The target is a DUF1993 domain-containing protein from an unclassified Janthinobacterium.

Target sequence: MSVYAITIPCFAQMLRSLTTLLAKGEERAQALGFDAQNLLESRLAPDMHTLARQVEFTCTQAQEAVCRLTQQPLPLLETPANMPAARALIARTLELLAAADRAAIDASAQQPVAITLGGGLTFDMTGQEYAVNWATPQFYFHLVTAYNILRHNGVPLGKAEYVQHMFAYARPA

Starting nanobody, numbered sequentially along the chain: DVQLVESGGGLVQPGGSLRLSCAASESISVKDVMAWYRQGPGEQRELVAVIYAGDETDYADSVKGRFTISRDNAKNMVYLLMSNLRPEDTAVYYCNRVSRRPWGQGTQVTVSS

No binding was measured; every structure and outcome here is a computed prediction.

The first mutant changes the binder's aspartate 58 to asparagine and arginine 101 to isoleucine. Asp58, in CDR2, forms a salt bridge with the target's Arg87. Arg101, in CDR3, rests against target Leu76 and Glu78 and makes a backbone hydrogen bond to Leu76. Applied together, the swaps yield a much looser predicted binder, and the starting design remains the parent, the best design so far. The mutant has no reliable pose. Losing the salt bridge may matter, but the two effects cannot be separated.

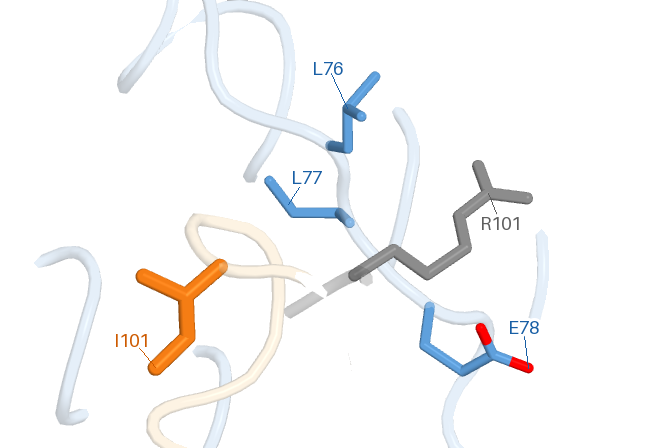
Arginine 101 to isoleucine, overlaid on the parent's pose near Leu76 and Glu78, with the old side chain gray, the new one orange and target residues blue. Throughout, dashed lines are the polar contacts of just the one model drawn; some don't hold up in repeat predictions, and the text doesn't count them.

The next mutant changes alanine 53 to asparagine and serine 99 to tyrosine. Ala53, in CDR2, grazes target Glu95, while Ser99, in CDR3, lies against target Leu89 and pairs its backbone with that of Glu78. With these swaps in place, the binder is expected to bind far worse. No clear pose emerges. A ring may crowd the serine's site, though either swap could be responsible.

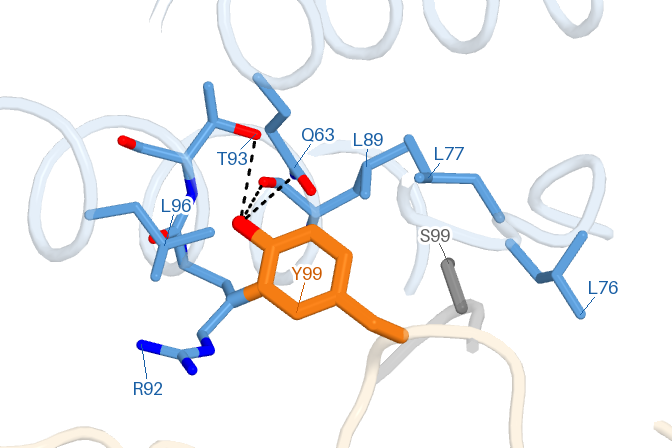
Serine 99 to tyrosine, with target Leu77, Leu89 and Arg92.

Serine 99 to lysine alters that same contact with target Glu78 and Leu89 on its own. Owing to this swap, the modelled complex weakens sharply. Its geometry is uncertain, but a long, charged side chain plausibly fits poorly here, even with a glutamate nearby.

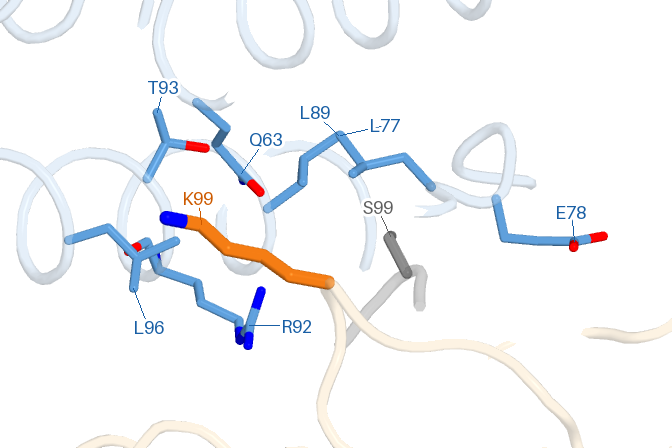
Serine 99 to lysine, overlaid on the parent's pose near target Glu78 and Leu89.

Serine 99 to alanine removes only the hydroxyl from the residue beside target Glu78 and Leu89. Set against the parent, this mutant is a weaker predicted binder, though the drop is smaller than with lysine. It too lacks a dependable pose. Bulk cannot explain this loss, so the hydroxyl may help shape the loop or suit its polar surroundings.

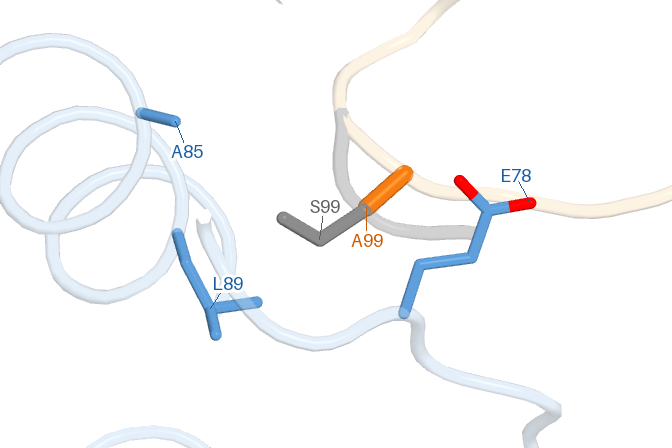
Serine 99 to alanine, with target Glu78, Ala85 and Leu89.

Tyrosine 52 to methionine is paired with serine 99 to tyrosine. Tyr52, in CDR2, lies on Ala88 and Ala91 of a target helix, and Ser99 meets target Glu78 and Leu89. The pair yields a far looser predicted binder with no settled pose. Since other replacements of Ser99 already do harm, this says little about methionine.

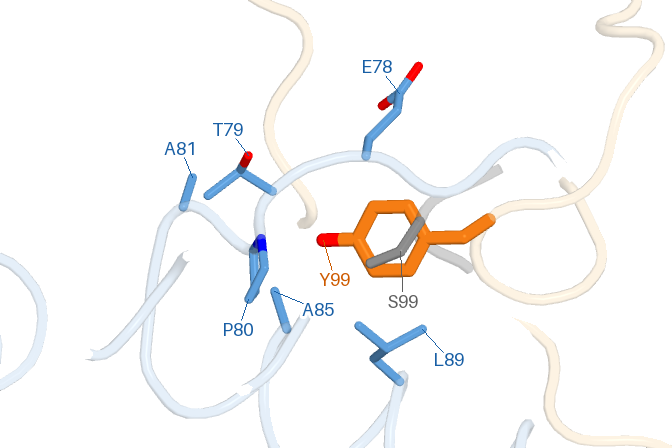
Serine 99 to tyrosine, with target Glu78, Ala85 and Leu89.

Tyrosine 52 to tryptophan enlarges the ring that covers target Ala88 and Ala91. With this swap in place, predicted binding is much worse, and the binder cannot be placed with confidence. Alanines let a partner come close to the helix backbone, and the double ring may be too wide for that approach.

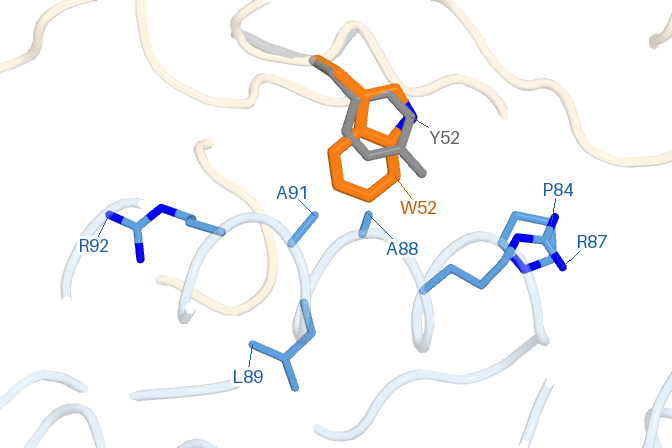
Tyrosine 52 to tryptophan, overlaid on the parent's pose near target Ala88 and Ala91.

Another mutant combines aspartate 32 to serine with valine 98 to alanine. Asp32, in CDR1, forms a salt bridge with target Arg92, and Val98, in CDR3, nestles against target Ala88 and Leu89. Owing to the pair, the modelled complex weakens greatly and has no trustworthy pose. A charge pair and some nonpolar packing are removed at once, so neither can be singled out.

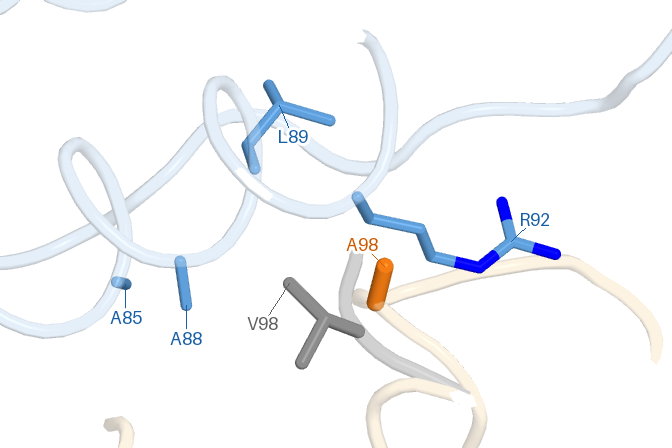
Valine 98 to alanine, overlaid on the parent's pose near target Ala88 and Leu89.

Tyrosine 52 to phenylalanine comes with aspartate 58 to arginine, changing the ring on target Ala88 and Ala91 and the partner of target Arg87. Set against the parent, the mutant is a much weaker predicted binder, with an unresolved pose. Facing one arginine with another is a plausible cause, although the pair does not isolate it.

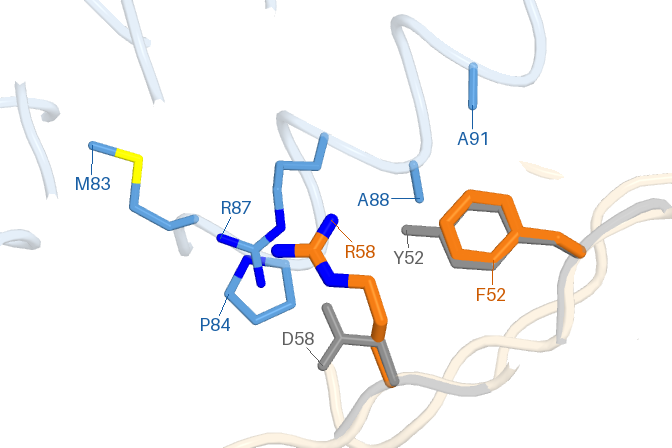
Tyrosine 52 to phenylalanine and aspartate 58 to arginine, overlaid on the parent's pose near target Arg87, Ala88 and Ala91.

Valine 98 to isoleucine adds one carbon to the side chain touching target Ala88 and Leu89. This swap yields a far looser predicted binder, with no reliable contacts to inspect. Both residues are nonpolar and branched, so the likely difficulty is a lack of room against the helix.

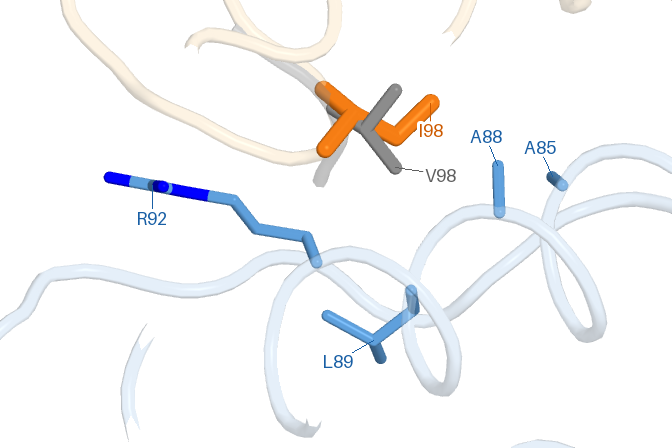
Valine 98 to isoleucine, with target Ala88, Leu89 and Arg92.

Aspartate 58 to arginine, taken alone, reverses the charge opposite target Arg87. With it in place, the binder is expected to bind far worse and finds no definite pose. Repulsion presumably replaces the salt bridge, and this swap could by itself account for the earlier result with Phe52.

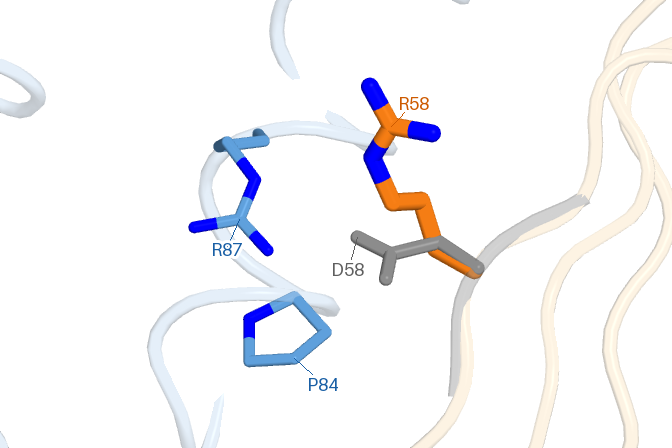
Aspartate 58 to arginine, overlaid on the parent's pose near target Pro84 and Arg87.

Alanine 53 to asparagine is now combined with arginine 100 to isoleucine. Ala53 just reaches target Glu95, and Arg100, in CDR3, sits close to the equally positive target Arg92. Owing to these swaps, the modelled complex strengthens greatly, and the mutant becomes the parent. Asn53 leans on Glu95 and hydrogen bonds to it, while Ile100 lightly brushes target Pro75, Leu76, Leu77 and Arg92. Relief of charge repulsion, the new hydrogen bond, or both could explain the gain.

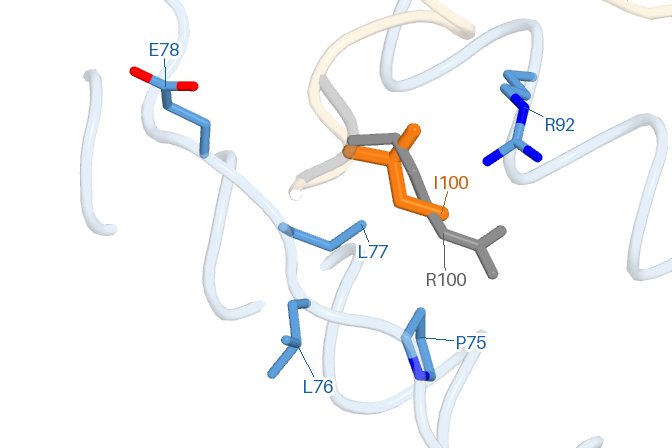
Arginine 100 to isoleucine, with target Pro75, Leu76, Leu77 and Arg92.

On this parent, tyrosine 52 to phenylalanine removes the hydroxyl from the ring lying on target Ala88 and Ala91. Set against the parent, the mutant is a stronger predicted binder, and the swap is carried forward. Phe52 packs against target Arg87 and Ala91. Elsewhere, the binder's Val33 gains a backbone hydrogen bond to target Glu95, and Asp32 moves against that same glutamate. Asn53 loses its packing on Glu95, Val98 on Leu89, and Gln44 on Ala81. The smaller ring may let the binder settle differently along the helix, consistent with the poor showing of tryptophan.

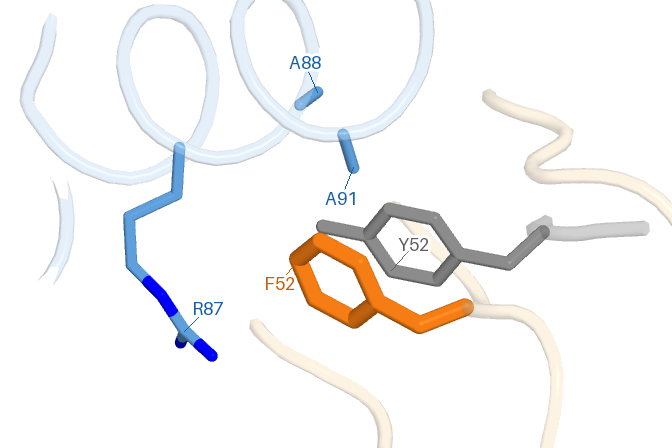
Tyrosine 52 to phenylalanine, with target Arg87, Ala88 and Ala91.

Aspartate 32 to serine is then made alone, with Asp32 now pressed against target Glu95. With this swap in place, predicted binding improves, and the mutant becomes the parent. Ser32 makes only glancing contact with Glu95, so the benefit probably comes from removing one of two neighboring negative charges. The same swap earlier accompanied a large loss, but there Val98 also changed and Asp32 had Arg92 as its partner. A charge has to be judged in its current surroundings.

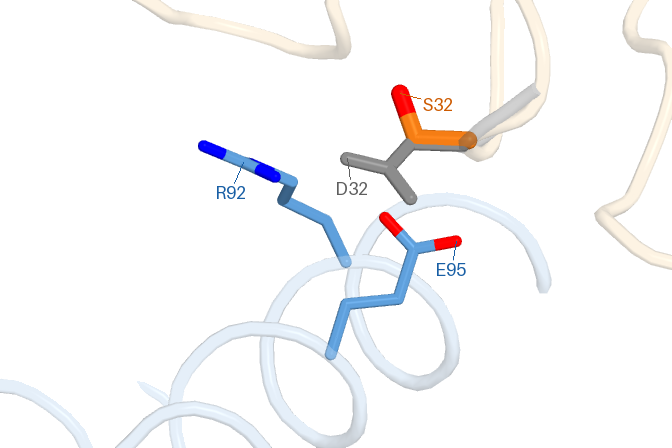
Aspartate 32 to serine, with target Arg92 and Glu95.

Glycine 54 to glutamate and glutamate 56 to aspartate both alter CDR2. Gly54 has no lasting contact with the target, whereas Glu56 forms a salt bridge with target Arg87. After these swaps, the modelled complex holds about as well as before, and the parent is retained. Asp56 keeps the bridge, Glu54 stays clear of the target, and the binder's Val33 picks up target Ala88. At position 56, charge seems to matter more than length.

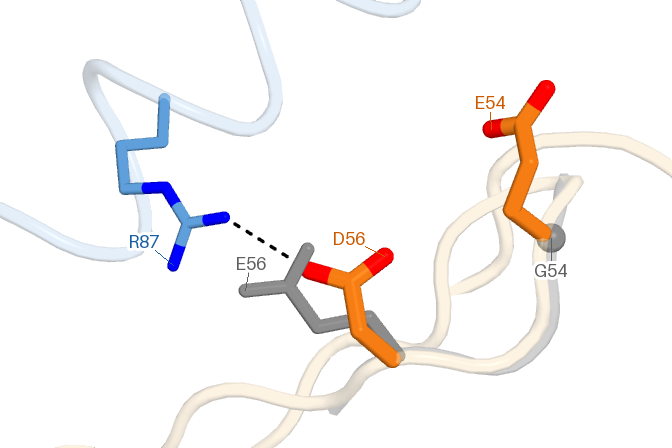
Glycine 54 to glutamate and glutamate 56 to aspartate, with target Arg87.

Glycine 54 to glutamate alone changes only the residue that lacks a target partner. Set against the parent, this mutant is an equivalent predicted binder and is not adopted. Glu54 still finds no steady contact, which probably explains the tolerance. The binder's Val33 gains packing on target Ala88, while Ser99 loses it on Glu78.

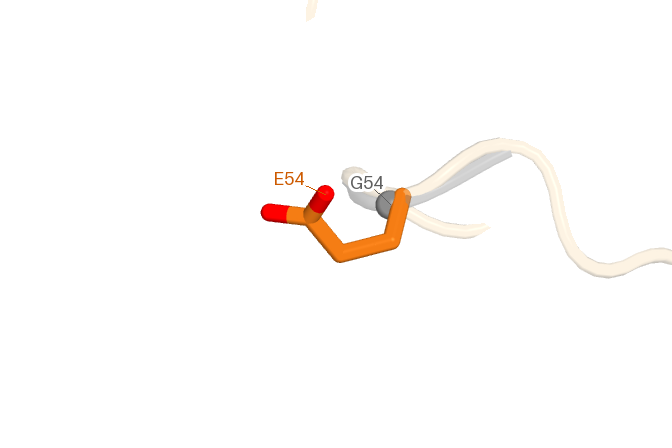
Glycine 54 to glutamate, with no target residue near enough to draw.

Serine 32 to tyrosine and serine 99 to tyrosine replace a light touch on target Glu95 and a closer contact with target Glu78. Together they yield a much looser predicted binder, so the parent stands. Tyr32 packs against Glu95, but Tyr99 leaves Glu78 and only skims target Leu76. The binder's Val33 trades target Arg92 for Ala88. Earlier results make position 99 the likelier cause, though Tyr32 may contribute.

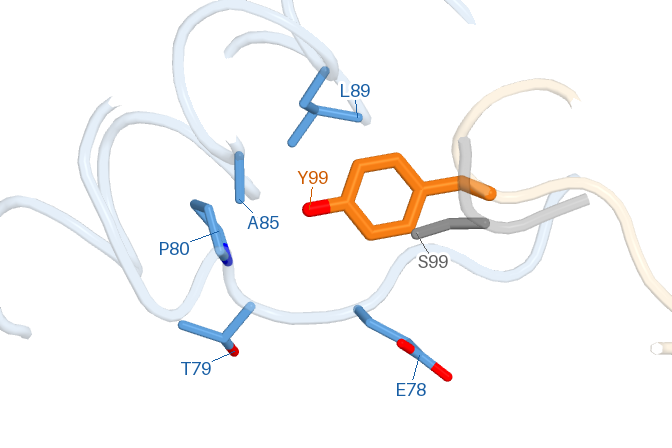
Serine 99 to tyrosine, with target Glu78, Pro80 and Leu89.

Asparagine 53 to alanine restores the starting residue at a position that now only grazes target Glu95. With this swap in place, the binder is expected to bind about the same, and the parent keeps Asn53. Ala53 touches Glu95 just as lightly, and small gains and losses elsewhere appear to cancel. Asparagine is thus dispensable here, which suggests that arginine 100 to isoleucine supplied much of their joint gain, although the background has since changed.

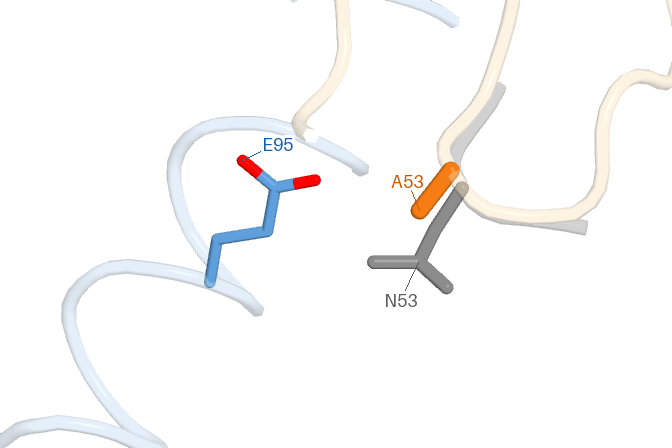
Asparagine 53 to alanine, with target Glu95.

The best design overall carries aspartate 32 to serine, tyrosine 52 to phenylalanine, alanine 53 to asparagine and arginine 100 to isoleucine. It is predicted to bind far better than the starting nanobody, with a confidently modelled interface.

Final sequence: DVQLVESGGGLVQPGGSLRLSCAASESISVKSVMAWYRQGPGEQRELVAVIFNGDETDYADSVKGRFTISRDNAKNMVYLLMSNLRPEDTAVYYCNRVSIRPWGQGTQVTVSS

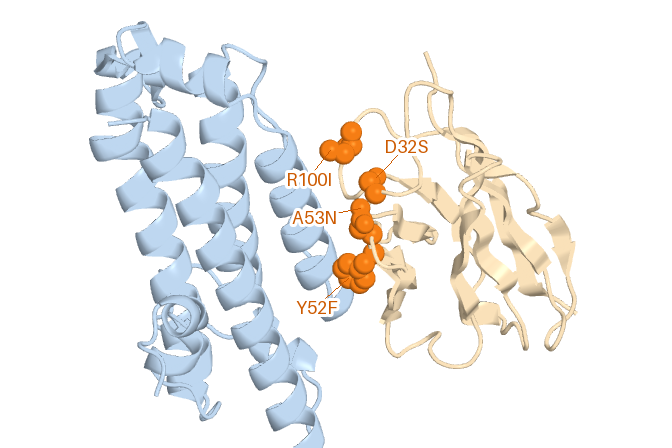
The whole final complex, with the target pale blue, the binder pale orange and the changed side chains as orange spheres.

The predictions favor a binder that lays closely fitted nonpolar side chains along the target helix from Pro84 to Glu95. On the binder, Leu47 covers Pro84 and Ala85, Val50 and Val98 meet Ala88, and Phe52 and Val33 meet Ala91. Size appears critical: phenylalanine is preferred at 52 over tyrosine or tryptophan, and valine at 98 over isoleucine. Against the target loop, Arg101 rests on Leu76 and Ser99 on Glu78. Position 99 favors its small, polar serine, since every mutant replacing it fares worse.

The predictions also favor acidic residues at binder positions 56 and 58 to pair with target Arg87, an uncharged residue such as isoleucine at 100 beside Arg92, and a small neutral one at 32 beside Glu95. Positions 53 and 54 tolerate the swaps tried alone. They argue against extra bulk at 52, 98 and 99, and against like charges facing the target from 32, 58 and 100.